The target was a DUF3168 domain-containing protein from Caballeronia.

Target sequence: MSANQIVERALKHLADGHVFPDVAEQGVRPPWIVYQFSGGEITVDLSGTLFDYYQARVQIAVWHPTPQGRSSLMQKVLHALIAPDVGAVPLGAPGDVYEHETQLHGSRVDVNLWCKF

Starting binder: SIRSVAERFAEEAKQSPRPDKVFEKFLFILVRDMERLGISDKKIVRALSALFKLYLVVKEYKRTGEGLQEIKEIIEEIDRIAN

The two are predicted to dock like this:
Amino acid sequence: MSANQIVERALKHLADGHVFPDVAEQGVRPPWIVYQFSGGEITVDLSGTLFDYYQARVQIAVWHPTPQGRSSLMQKVLHALIAPDVGAVPLGAPGDVYEHETQLHGSRVDVNLWCKF
Amino acid sequence: SIRSVAERFAEEAKQSPRPDKVFEKFLFILVRDMERLGISDKKIVRALSALFKLYLVVKEYKRTGEGLQEIKEIIEEIDRIAN
């Protein structure tokens, strides 16, 4: 299962299924969740042998019309991602932001998750 | 045992000036030993996530002296995944 599929499956029940890679689809009403892979770690030993597993780094952003809904949605996202069947590890607390053009309250968090090649 | 792999990782990482290199070494050891025991890829992924958490807590322990209980709890988690 790819890293994209792991994240989408974990989050698809949230935000009325408004879960998208990179950018929300045009015309979707808030709230929504976007996720973006921002790299990660590949491990290679001195003999050039690739480790069978890699860490993917994923940024997840939630967008909501209210700050309370933003915070509630982010908590649900974190619980879904840290669940044993996903096993993501947060790399810090979520950071909040307000987007004036859309009048939406956002929150972003980075997590690492392990995937098999 | 898989518990002993996690215990050895934590101890070696506490003593090393390069805990990141110890972590890389133990990634290979953990997966090799879990595969030899027939442990599923799903459980191996869970154990790798726990080992990464352990690495982060050991680094914090080296900086602050705090986190011994968290270290013990994560080692128990890794043992439970393997059993």

All structures and binding effects here were computed, and none was tested by experiment.

Trial 1 made L27→V and F28→L in helix 2 of the starting binder, which lowered predicted affinity. L27 had rested against target F51 and W114, and F28 against target T43, D45 and F51. The variant could not be placed reliably. Smaller side chains may have covered this patch less well, but the two effects could not be separated. The starting binder remained the baseline.

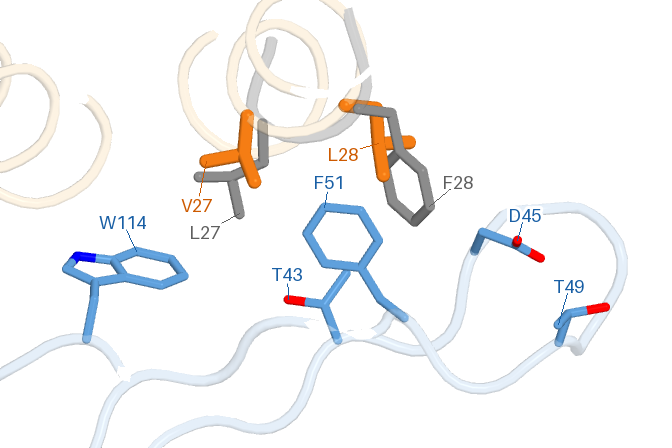
L27→V and F28→L near target T43, D45, F51 and W114, with old side chains gray, new ones orange and target residues blue. These views use one predicted model apiece and draw its polar contacts as dashes; the text goes by what most predictions agree on, which may be fewer bonds.

In trial 2, the E35→V variant was compared with the baseline, and its predicted binding was far worse. E35, in helix 2, had sat near target D52, so removing its charge might have been expected to ease repulsion. The variant had no dependable bound model, and the contacts did not explain the loss. E35 stayed.

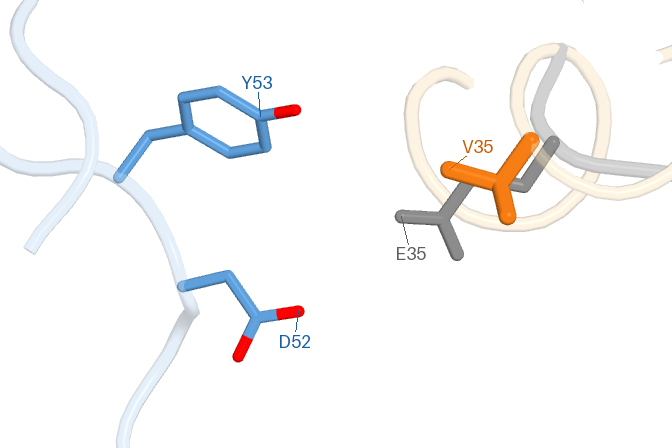
E35→V near target D52 and Y53, with the variant overlaid on the earlier design's pose.

With V45→S and R46→L in helix 3, the trial 3 binder was predicted to bind more readily. V45 had packed against target Y53 and W114, whereas S45 only grazed that area. Position 46 moved from target P84 to V86, a hydrophobic partner suited to leucine. Binder S49 switched its hydrogen bond from the backbone of target G87 to that of W114, while binder L48 lost its contact with target F51 and its backbone hydrogen bond to W114. The leucine may have outweighed the lost packing, though neither change was tested alone. Both entered the baseline.

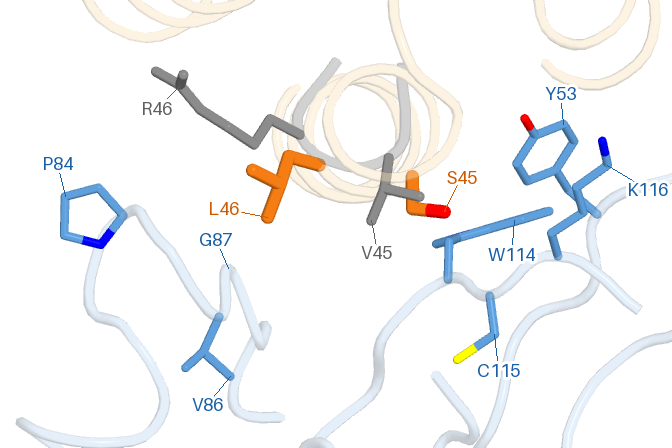
V45→S and R46→L with target Y53, P84, V86 and W114.

Trial 4 made F23→Y in helix 2, which raised predicted affinity. F23 had lain against target W114, while Y23 only brushed target Q55 and W114. Tyrosine kept the ring and added a hydroxyl capable of hydrogen bonding, but these contacts gave no clear reason for the gain. Y23 was carried forward.

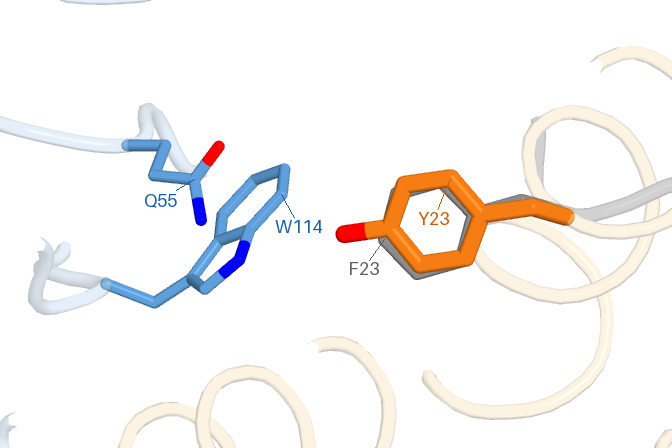
F23→Y beside target Q55 and W114.

Trial 5 combined S45→V and S49→N in helix 3, and its modeled binding was judged better. The restored valine packed against target Y53, W114 and C115. Where S49 had hydrogen-bonded to the backbone of target W114, N49 reached the backbones of V86, G87 and W114. Its longer amide side chain plausibly bridged the target's loop and strand, although the valine could also have supplied the gain. Both were kept.

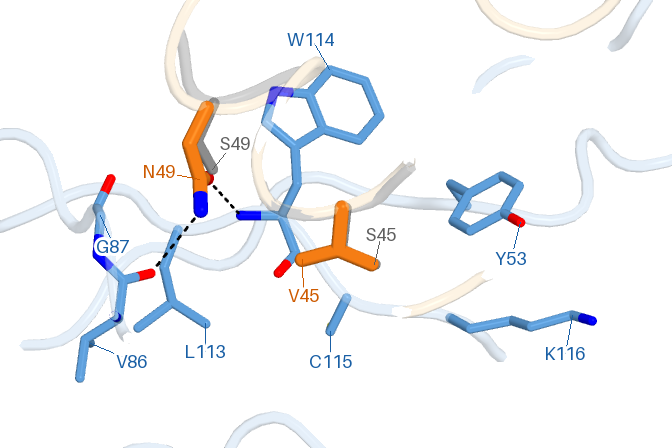
S45→V and S49→N among target Y53, V86, G87, W114 and C115.

With I44→V in helix 3, the trial 6 binder was expected to bind about as before. Both side chains leaned on target Y53, suggesting that isoleucine's extra carbon added little. The baseline retained I44.

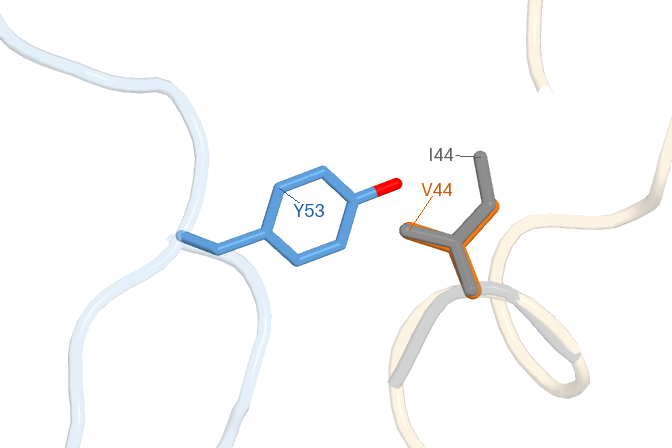
I44→V beside target Y53.

Trial 7 made L27→Y, which increased computed affinity. Tyrosine preserved leucine's contacts with target F51 and W114 and added a hydrogen bond to target T43. It probably suited the site by offering a ring to the aromatic pair and a hydroxyl to the threonine. Although binder F52 lost contact with target Q55, this variant became the baseline.

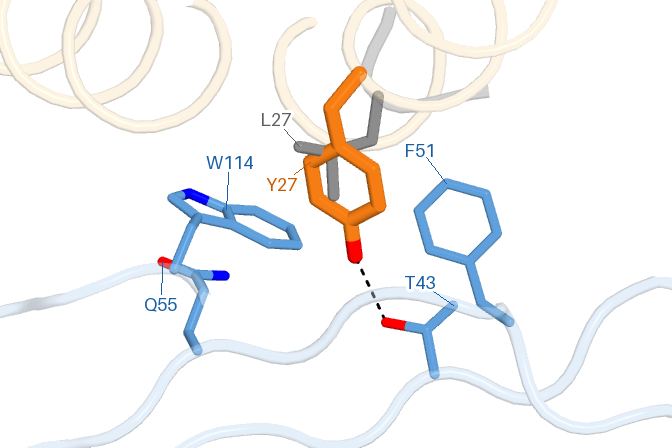
L27→Y with target T43, F51, Q55 and W114.

In trial 8, Y27→A was set against that baseline, and its predicted binding was worse. Alanine still touched target W114 but reached neither F51 nor T43. Binder Y23 gained a hydrogen bond to target Q55 and packing against Q55 and W114, apparently too little to replace the missing ring and hydroxyl. Y27 stayed.

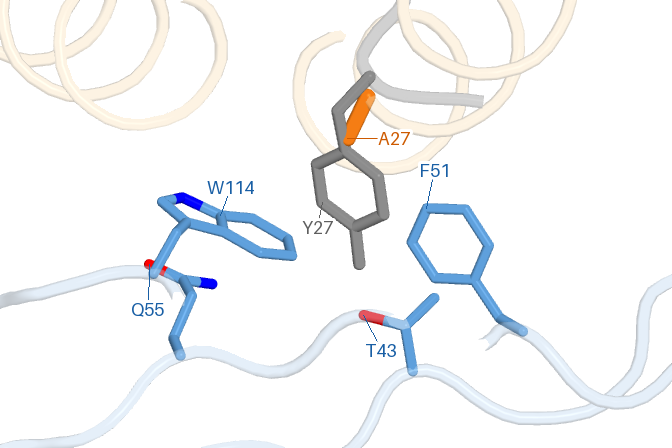
Y27→A with target T43, F51, Q55 and W114.

With E35→Y and L48→A, the trial 9 binder was predicted to bind far less readily. In the baseline, E35 lay near target D52, while L48 in helix 3 packed against target Y53 and W114 and again had its backbone hydrogen bond to W114. No reliable complex emerged. Alanine may have left a hydrophobic gap, but this was also another large loss on replacing E35. Neither change was kept.

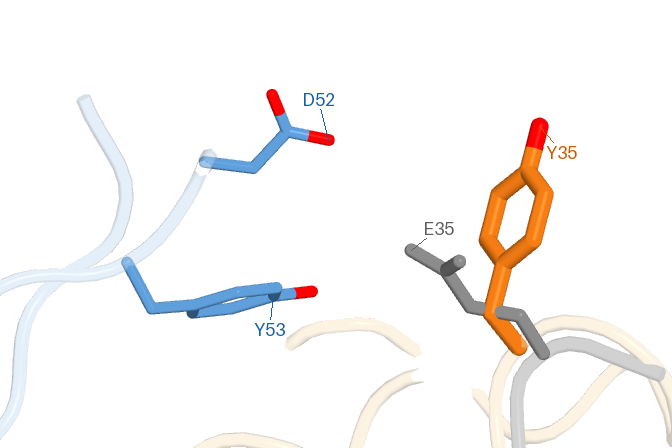
E35→Y near target D52 and Y53, with the variant superimposed on the earlier design's pose.

Trial 10 made Y23→D, which sharply lowered predicted affinity. In the current baseline, Y23 hydrogen-bonded to target W114. The variant's placement was uncertain, but a short, charged side chain was probably a poor substitute for a ring beside tryptophan. Y23 was retained.

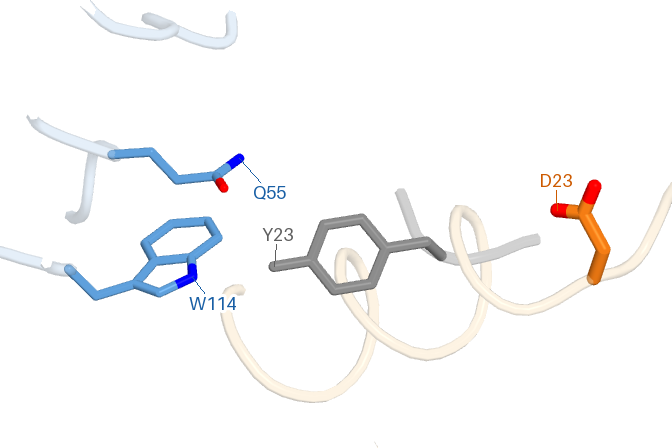
Y23→D near target Q55 and W114, with the variant overlaid on the earlier design's pose.

In trial 11, the Y27→H variant was judged worse than the baseline in modeled binding. Histidine maintained the packing against target F51 and W114 but lacked the hydrogen bond to T43. Its smaller ring may not have carried a polar group far enough, and the change was dropped.

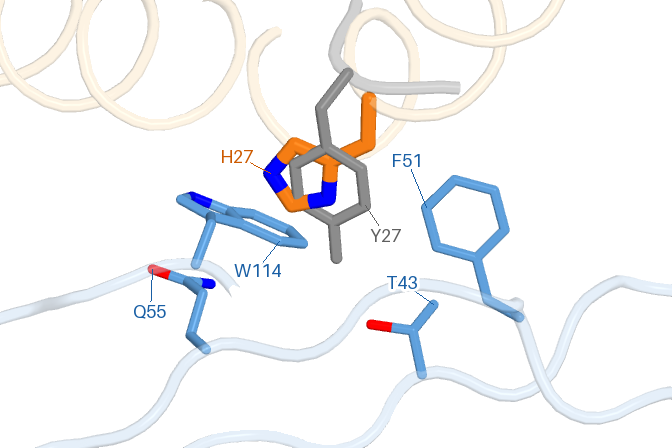
Y27→H with target T43, F51, Q55 and W114.

With V31→Y and L46→R, the trial 12 binder was expected to bind much less readily. V31 in helix 2 had fitted against target F51 and Y53, and L46 against target D85 and V86. The variant gave no trustworthy bound structure. Tyrosine may have crowded the aromatic pair, or arginine may have suited V86 less well than leucine. Both changes were discarded.

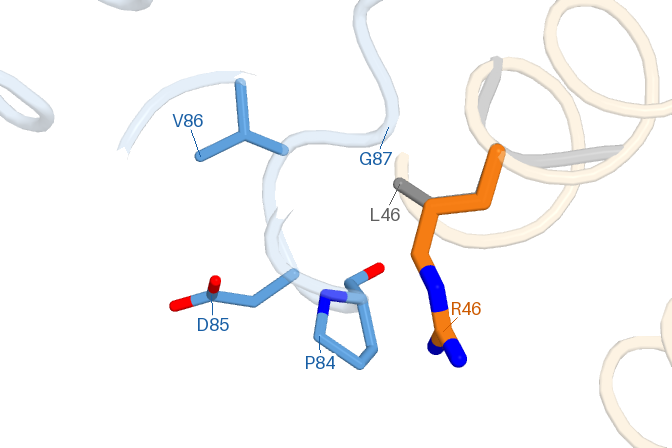
L46→R near target P84, D85, V86 and G87, with the variant placed on the earlier design's pose.

Trial 13 made N49→W, which greatly reduced computed affinity. In the baseline, N49 sat against target G87 and W114 and hydrogen-bonded to the backbones of V86 and W114. The variant's binding mode was unresolved, but tryptophan was probably too bulky and could not reproduce the amide's bonds. N49 stayed.

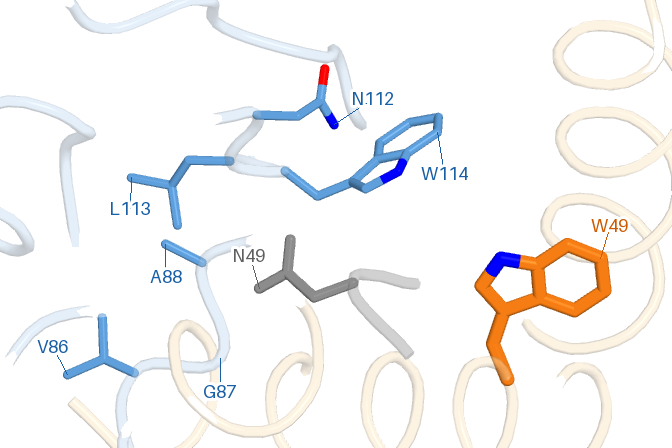
N49→W near target V86, G87 and W114, with the variant overlaid on the earlier design's pose.

Trial 14 paired Y27→L with L48→M, and its predicted binding was worse than the baseline's. L27 touched target W114 but lost F51 and the bond to T43. M48 still packed against target Y53 and W114, without the backbone hydrogen bond, and binder D41 lost its hydrogen bond to target Y53. The result fitted the other replacements of Y27, though methionine may have contributed. The baseline was unchanged.

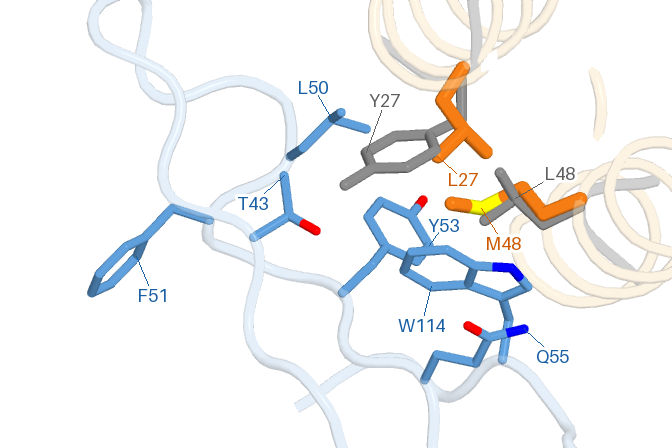
Y27→L and L48→M with target T43, F51, Y53 and W114.

With Y23→L and D41→E, the trial 15 binder was predicted to bind far less readily. L23 made no consistent target contact, giving up the bond to W114. In helix 3, E41 preserved aspartate's salt bridge to target K116 and packed against Y53, but hydrogen-bonded to the backbone of target M1 instead of to Y53. The bonds from binder Y27 to target T43 and from binder L48 to target W114 also disappeared. Either change could have unsettled the interface, and neither was adopted.

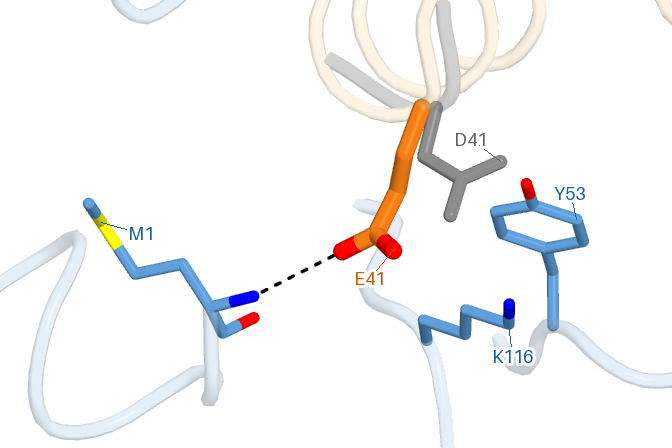
D41→E with target M1, Y53 and K116.

Trial 16 made F28→L, which left predicted affinity about the same. Leucine stayed against target F51 but lost T43 and D45, so those contacts seemed dispensable here. This hinted that L27→V had driven the loss in trial 1, although the surrounding residues now differed. F28 remained.

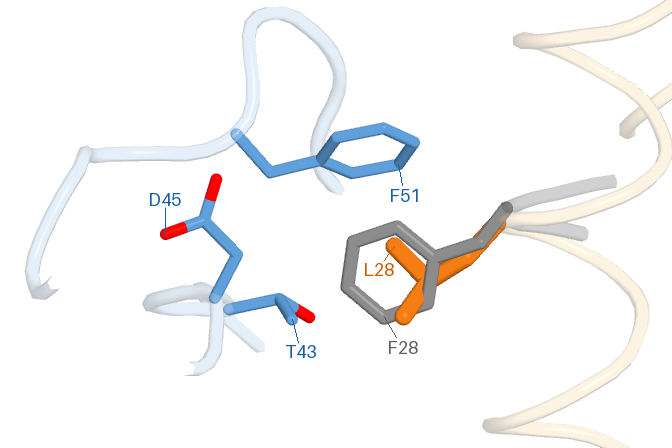
F28→L beside target T43, D45 and F51.

The best design overall came from trial 7 and differed from the start by F23→Y, L27→Y, R46→L and S49→N. Its predicted binding was far better than the starting binder's, and its interface was modeled with confidence.

Final binder: SIRSVAERFAEEAKQSPRPDKVYEKFYFILVRDMERLGISDKKIVLALNALFKLYLVVKEYKRTGEGLQEIKEIIEEIDRIAN

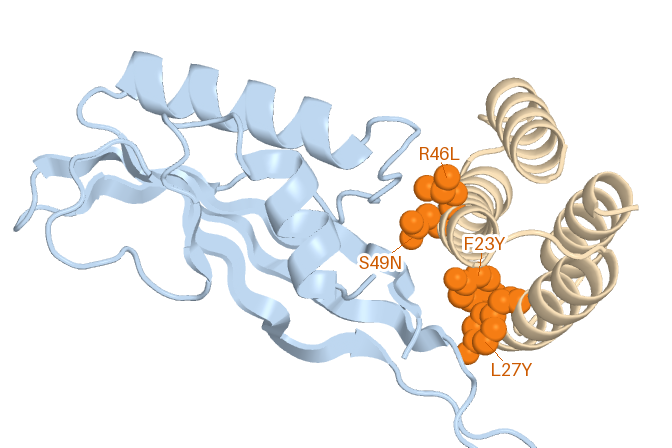
The final complex, with the target pale blue, the binder pale orange and side chains that differ from the start as orange spheres.

The predictions favored a binder whose helices 2 and 3 covered target F51, Y53 and W114 with hydrophobic side chains and added hydrogen bonds around them. On helix 2, that meant tyrosine at 27 to combine packing with a bond to target T43, and tyrosine at 23 beside target W114. On helix 3, paired changes supported valine at 45, leucine at 46 against target V86, and asparagine at 49 to engage the target's backbone. Binder V31 and L48 supplied further packing and D41 a salt bridge to target K116, though none was varied alone. Positions 28 and 44 tolerated somewhat smaller hydrophobic residues.

The predictions disfavored aspartate at binder position 23, smaller side chains at 27, tryptophan at 49, and valine in place of E35, despite that glutamate's like-charged neighbor. Changes at 31, 41 and 48 fared poorly only in pairs, so the case against them was less certain.